The target is a DUF1292 domain-containing protein from Ezakiella.

Target sequence: MPESLAVFNESGEATNYLVQARFDLNGQEYIAISSAEDLSDELLFLRVEIDGSGNTIYTEPFPMETRKLEEKYKSIKKLLN

Starting nanobody, numbered sequentially along the chain: QVQLQESGGGLVQAGGSLRLSCAASGRTSDILAVGWFRQAPGKEREFVAAIFWSTGITKYVDSVKGRFTISRDNSKNTVYLEMNSLKPEDTAVYYCGAQDISAPTGRYRNKYDYWGQGTQVTVSS

Here is the predicted structure of the unmutated complex.
């Protein structure tokens, strides 16, 4: 079953994303996601962290991380093919 | 559904060591993370350490860094908490919890969906 992530807006409406990969880069966990509802092949990346209360949170990566994240994702994709 | 069972608690002198186990069963492929928490009498449950199921990346509360190690044995669906240099302040009931990877994340957050019943750790001075 494909892993998914539902993100709720303030009105309680969900946007569903498919998790295309879950991986680490330099000891930090990330996910690559794409919209389940959109025809676009656009990938987004989120940082995956454990906060001080032990919960998992998802945050935007810094812009300077994007190139390295794209490179890592491509290498993972080659290995799965 | 995931079921969790802790073991390995006990009585130990200050400076001693214990290893706690959290055995997971059921749909363990749905685990996002496993965390250890502890609760001393009259206090709220506090986070101790957690490990991401797939990547093995860990997080510790500052008070246990360098003394506690969380790890996972993939072959046994078991998460361990190795506790060294124990102090009386570590006395508590220790709980393991697991996050379900498929649970709704609402506002970019996963909380713990499953809990064990706890194991007592008592550190005497």
């Amino acid at each position: 079953m494909p892993e998914s992530l539902a993100v709720f807006n303030e009105s309680g409406e969900a946007t569903n994303y498919l998790v295309q990969a879950r991986f680490d880069l330099n000891g930090q966990e990330y996910i690559a996601i794409s919209s389940a509802e959109d025809l676009s092949d656009e990938l987004l990346f989120l940082r995956v962290e454990i906060d001080g209360s032990g919960n998992t949170i998802y945050t935007e990566p810094f812009p300077m991380e994007t190139r390295k994240l794209e490179e890592k994702y491509k290498s993972i994709k080659k290995l799965l093919n | 559904q995931v079921q969790l069972q802790e073991s390995g608690g006990g009585l130990v002198q200050a400076g001693g060591s214990l290893r706690l186990s959290c055995a997971a069963s059921g749909r363990t492929s749905d685990i996002l993370a496993v965390g250890w928490f502890r609760q001393a009498p009259g206090k709220e449950r506090e986070f101790v350490a957690a490990i991401f199921w797939s990547t093995g990346i860990t997080k510790y509360v500052d008070s246990v860094k360098g003394r506690f190690t969380i790890s996972r044995d993939n072959s046994k669906n078991t998460v361990y908490l190795e506790m060294n240099s124990l102090k009386p302040e570590d006395t508590a009931v220790y709980y393991c919890g697991a996050q379900d990877i498929s649970a709704p994340t609402g506002r970019y957050r996963n909380k713990y969906d499953y809990w064990g019943q706890g194991t007592q750790v008592t550190v005497s001075s």

All structures and binding effects here are computed predictions, and none come from measurements.

The first candidate carries A33L and N110Q. The binder's A33 grazes target T56, while N110 in CDR3 hydrogen-bonds with target T56 and Y58. What are these mutations likely to do to binding?

Result: Likely diminish it. No reliable pose emerges, so the cause is unclear, and the starting design remains the running best.

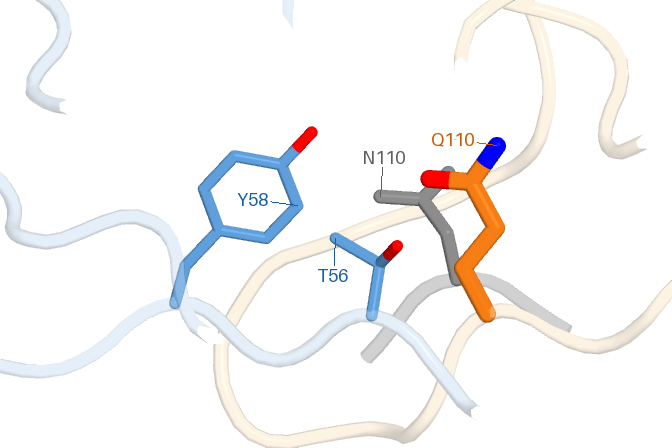
N110Q near target T56 and Y58, with the old side chain gray, the new one orange and target residues blue. Here and below, any dashes link polar atoms that lie close in one sampled model; the discussion ignores those that don't recur across predictions.

Take I57M with Y112R. The binder's I57 in CDR2 rests against target G27, Q28 and E29, and Y112 hydrogen-bonds to the target's G54 backbone. Does this pair improve predicted binding?

Result: No, it makes it far worse. The pose is uncertain, but flexible replacements may fit less snugly than the branched chain and ring.

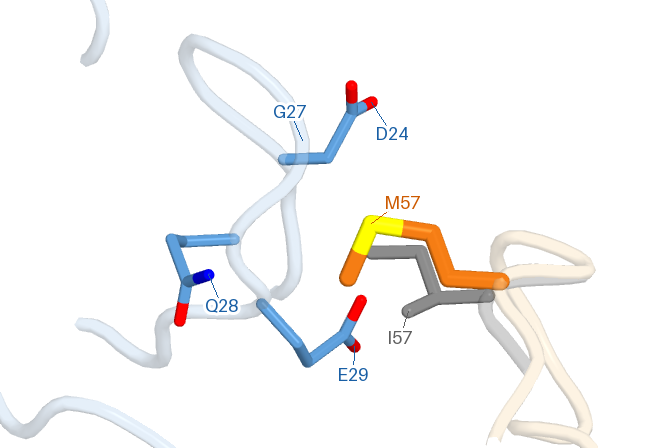
I57M near target D24, G27, Q28 and E29.

Consider F52V and T105S. The binder's F52 in CDR2 lies across target E29, V48, E49, I50 and T56, while T105 touches target L5 and bonds to A6. Is the modelled binder better or worse?

Result: Much worse, with no dependable pose. Valine probably cannot cover the ring's patch, though T105S may contribute.

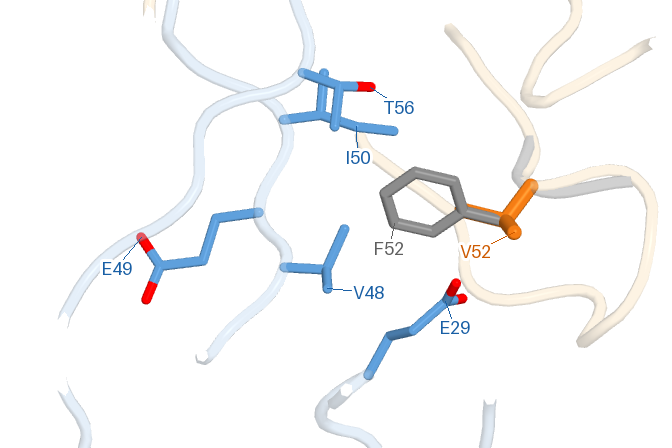
F52V overlaid on the earlier pose, near target E29, V48, I50 and T56.

Now come L32A, A50L and F52I. The binder's L32 meets target T56, A50 meets target I50, and F52 spans both. How should this candidate rank against the running best in predicted binding?

Result: Far below it. With no settled pose, we can only suspect that redistributing hydrophobic bulk spoils the fit.

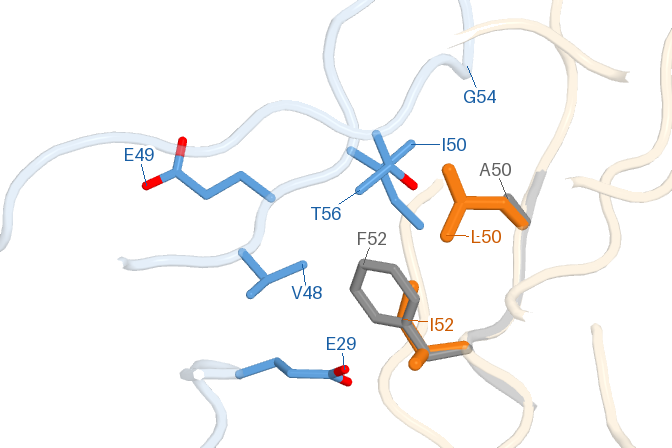
F52I and A50L overlaid on the earlier pose, near target V48, I50 and T56.

P104L changes a CDR3 residue with no steady target contact, and N110T replaces the partner of target T56 and Y58. Do they reduce predicted affinity?

Result: Yes, it seems to decrease. The placement is unreliable, but losing proline's rigidity or asparagine's side-chain bond could unsettle the loop.

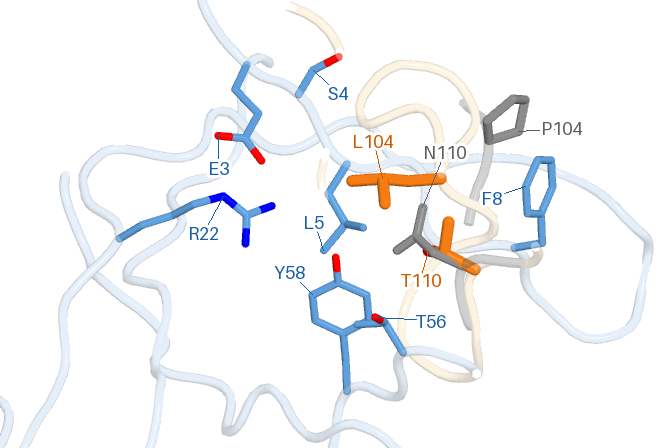
N110T and P104L near target L5, T56 and Y58.

Next are S54I and K111D. The binder's S54 in CDR2 only brushes target R22 and E29, and K111 brushes target N55. Should we expect a boost in binding?

Result: Yes, a large boost is predicted, and this becomes the running best. I54 packs against target R22, and D111 against target N55. Binder I31 and I101 also engage R22, although binder R109 loses its salt bridge to target D51. Isoleucine plausibly suits arginine's hydrocarbon stem, but the mutations share the credit.

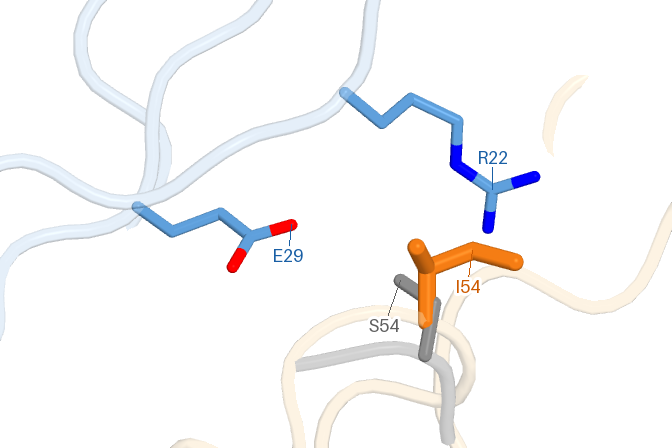
S54I near target R22 and E29.

F52Y, I54F and I57F all alter CDR2, where F52 covers the target's V48 patch, I54 meets target R22, and I57 meets target G27 to E29. What are they likely to do to binding?

Result: Likely diminish it greatly. No trustworthy pose appears; the extra bulk may crowd the loop.

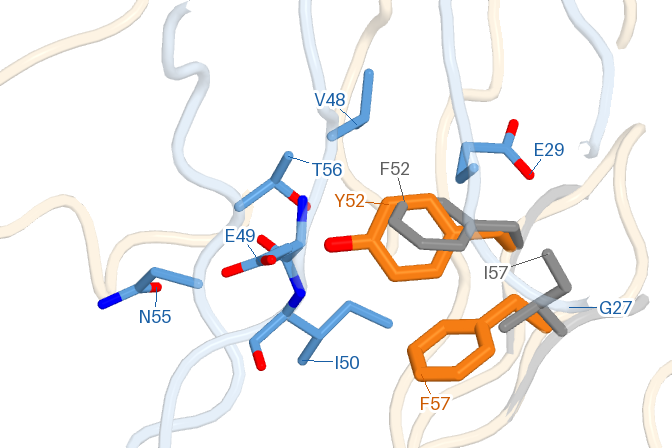
F52Y and I57F overlaid on the earlier pose, near target G27, E29 and I50.

Try A50V, F52I and Q99T. The binder's A50 and F52 share target I50, while Q99 hydrogen-bonds to target G54 and T56. Does predicted binding improve?

Result: No, it gets far worse, and the pose is unresolved. Isoleucine lacks the flat ring, and threonine may be too short for glutamine's bonds.

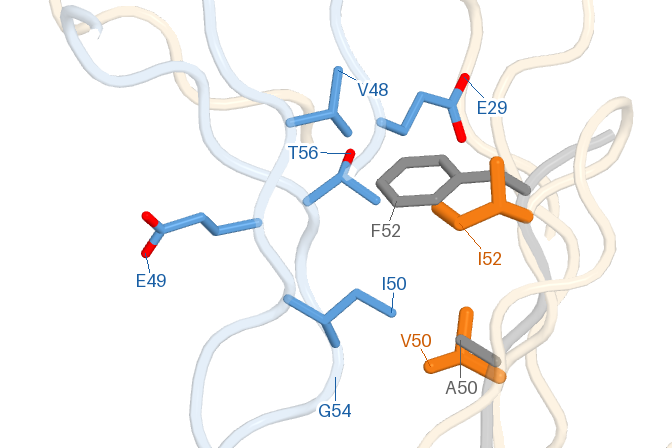
F52I and A50V near target V48, I50 and T56.

With L32F and Y112N, the binder changes its CDR1 contact with target T56 and its CDR3 contact with target G54. Is the predicted binder better or worse?

Result: Considerably worse. Without a firm pose, crowding at 32 and the missing ring at 112 are both possible causes.

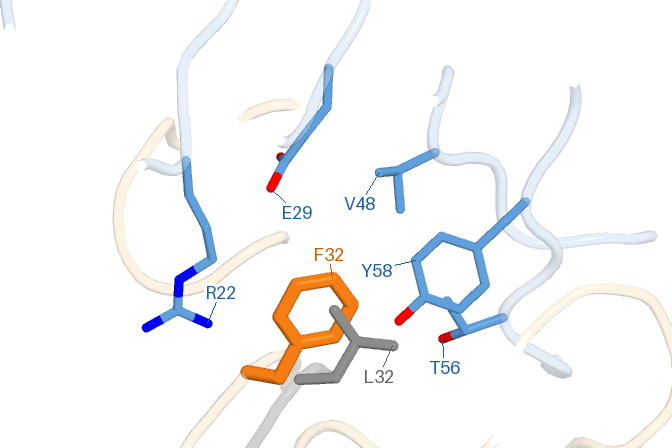
L32F near target R22, V48, T56 and Y58.

G106D, R109A and N110W all fall in CDR3. G106 skims target F8, R109 skims target N55 to Y58, and N110 bonds with target T56 and Y58. Where should this candidate rank in predicted binding?

Result: Above the running best, which it replaces. W110 keeps the backbone bond with target T56 and lies against target L5, V48 and Y58, while D106 and A109 make little contact. The broad indole probably covers hydrophobic surface that asparagine, glutamine and threonine cannot, though it is not tested alone.

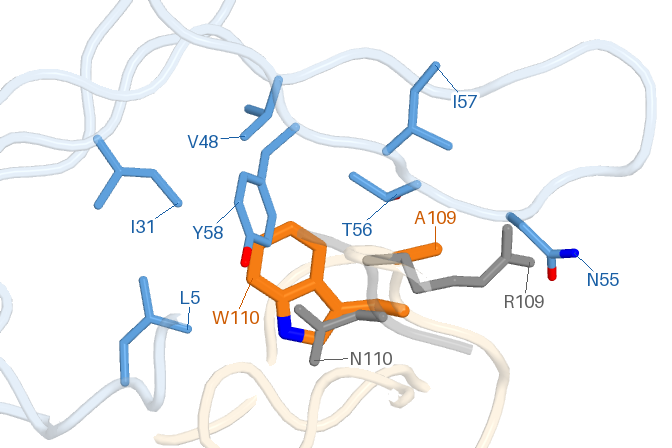
N110W and R109A near target L5, V48, T56 and Y58.

Now take S29N and I57W. The binder's S29 bonds through its backbone to target R22, and I57 nestles against target D24, G27, Q28 and E29. Do they reduce predicted affinity?

Result: Yes, sharply. N29 keeps the backbone bond, but W57 leaves its site for target I50. That suggests the site fits isoleucine's shape and cannot house an indole.

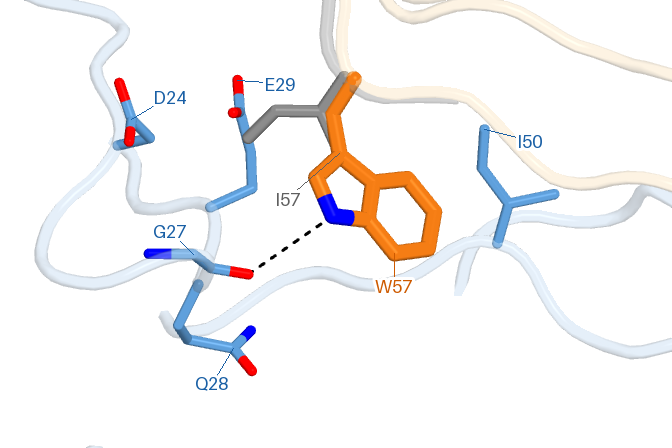
I57W near target D24, G27, Q28, E29 and I50.

Consider D30K, A33L and F52R. The binder's D30 lightly touches target E3, A33 lightly touches target I50 and T56, and F52 covers the V48 patch. Should we expect stronger binding?

Result: No, expect a steep decline. No convincing pose forms; burying a charge against target V48 and I50 could be costly.

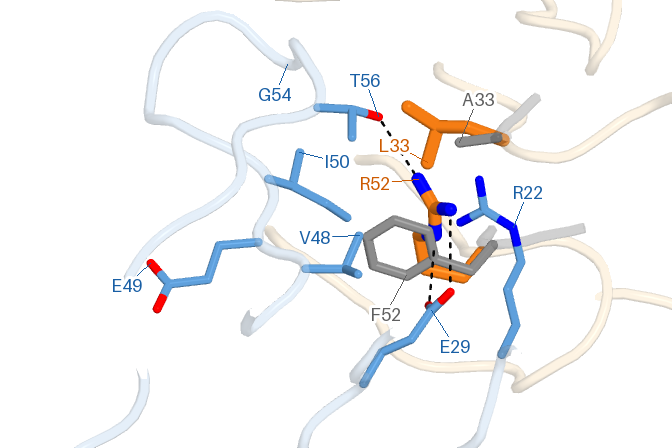
F52R and A33L near target V48, I50 and T56.

D30S changes that same neighbor of target E3. Y108K replaces a binder ring that touches target F8 and Y58 and bonds to the backbone of F8 and N9. What is the likely effect on binding?

Result: Likely an enhancement, giving a new running best. K108 forms a salt bridge with target E10 and retains the backbone bond with Y58. S30 stays peripheral, but binder R27 and S29 now engage target E3. Both mutations plausibly improve the charge match with this acidic target.

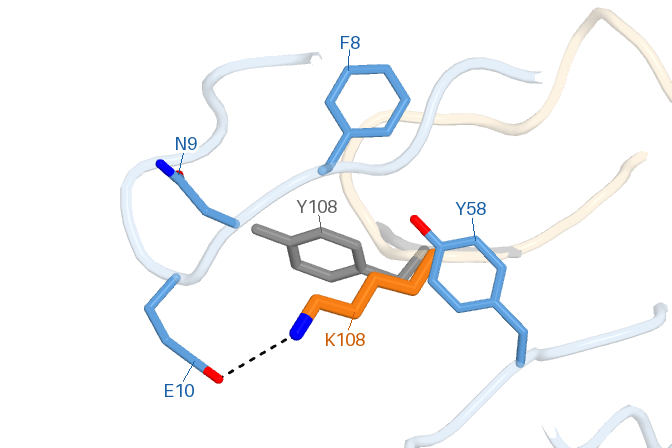
Y108K near target F8, N9, E10 and Y58.

Next come D106Q, K108H and Y112L. The binder's D106 now leans on target F8, K108 pairs with target E10, and Y112 bonds to target G54. Does predicted binding improve?

Result: No, it becomes far worse, with the pose in doubt. Mostly uncharged histidine would weaken the salt bridge, and leucine has no side-chain hydrogen bond to offer.

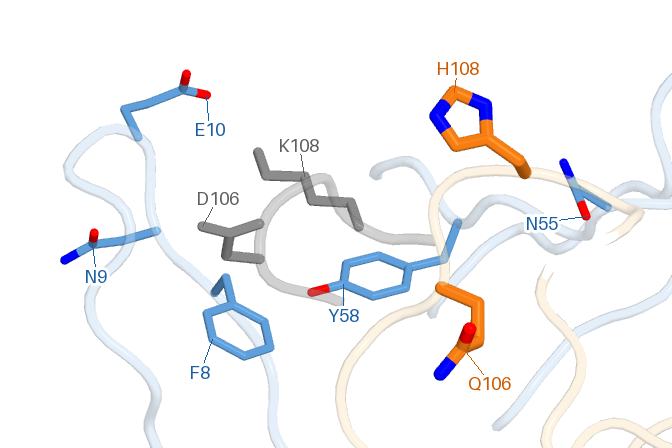
K108H and D106Q overlaid on the earlier pose, near target F8, E10 and Y58.

What about S29V, F52Y and I57V? The binder's S29 bonds to target E3 and R22, F52 covers target V48 and I50, and I57 sits by target G27. Is the modelled binder better or worse?

Result: Far worse, and no pose is secure. V29 lacks a hydroxyl for E3, and even small CDR2 changes may disturb a close fit.

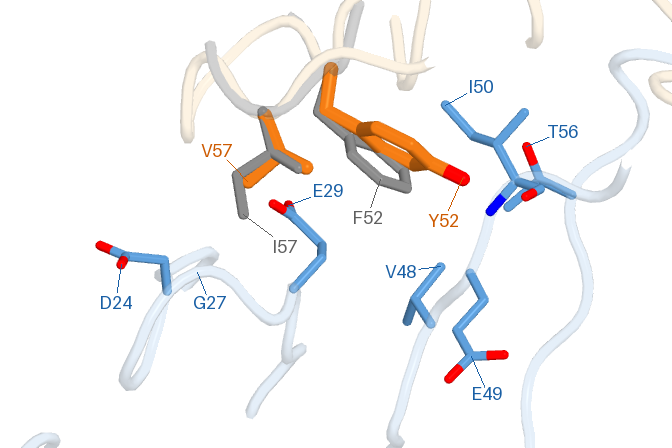
F52Y and I57V overlaid on the earlier pose, near target D24, G27, E29 and I50.

I54S and W110N restore two starting residues. The binder's I54 touches target R22, and W110 touches target L5, T56 and Y58. How should this candidate rank in predicted binding?

Result: Below the running best. S54 still meets R22, but N110 merely grazes target N55, and binder I101, P104 and D106 lose contacts. This supports the value of the hydrophobic pair, without separating their contributions.

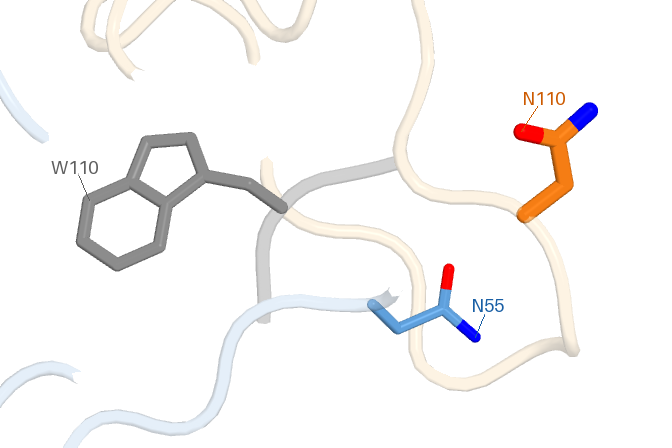
W110N near target N55, with the old binder overlaid on the new pose.

The overall best is the candidate that introduces D30S and Y108K, carrying forward S54I, K111D, G106D, R109A and N110W. Its modelled interface is confident, and its predicted binding is far better than the starting design's.

Final sequence: QVQLQESGGGLVQAGGSLRLSCAASGRTSSILAVGWFRQAPGKEREFVAAIFWITGITKYVDSVKGRFTISRDNSKNTVYLEMNSLKPEDTAVYYCGAQDISAPTDRKAWDYDYWGQGTQVTVSS

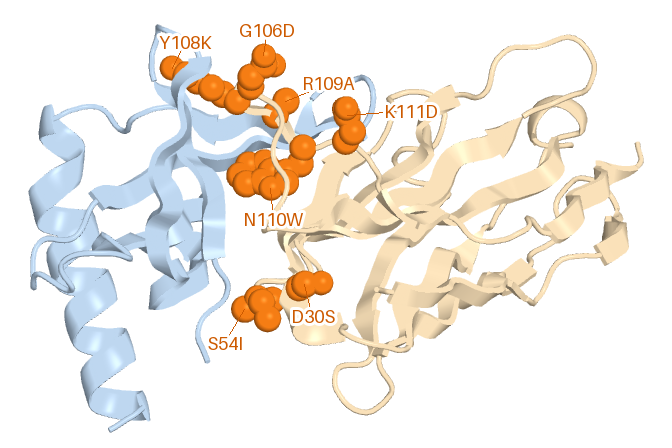
The final complex, with the target pale blue, the binder pale orange and mutated side chains as orange spheres.

So what does this target want? The predictions favor hydrophobic cover for its exposed strands: binder F52 over target V48, I50 and T56, W110 against target L5 and Y58, I54 along target R22, and I57 beside target G27 to E29. They also favor positive side chains near its glutamates, with binder K108 at target E10 and R27 at target E3. Hydrogen bonds complete the interface, from the backbone at binder positions 108 and 110 to target Y58 and T56, and from binder Q99 and Y112 to target T56 and G54.

The predictions argue against replacing binder F52, I57 or Y112, or enlarging A33 or A50. Every candidate that does so fares worse, although each carries other mutations, so no single position can be blamed with certainty.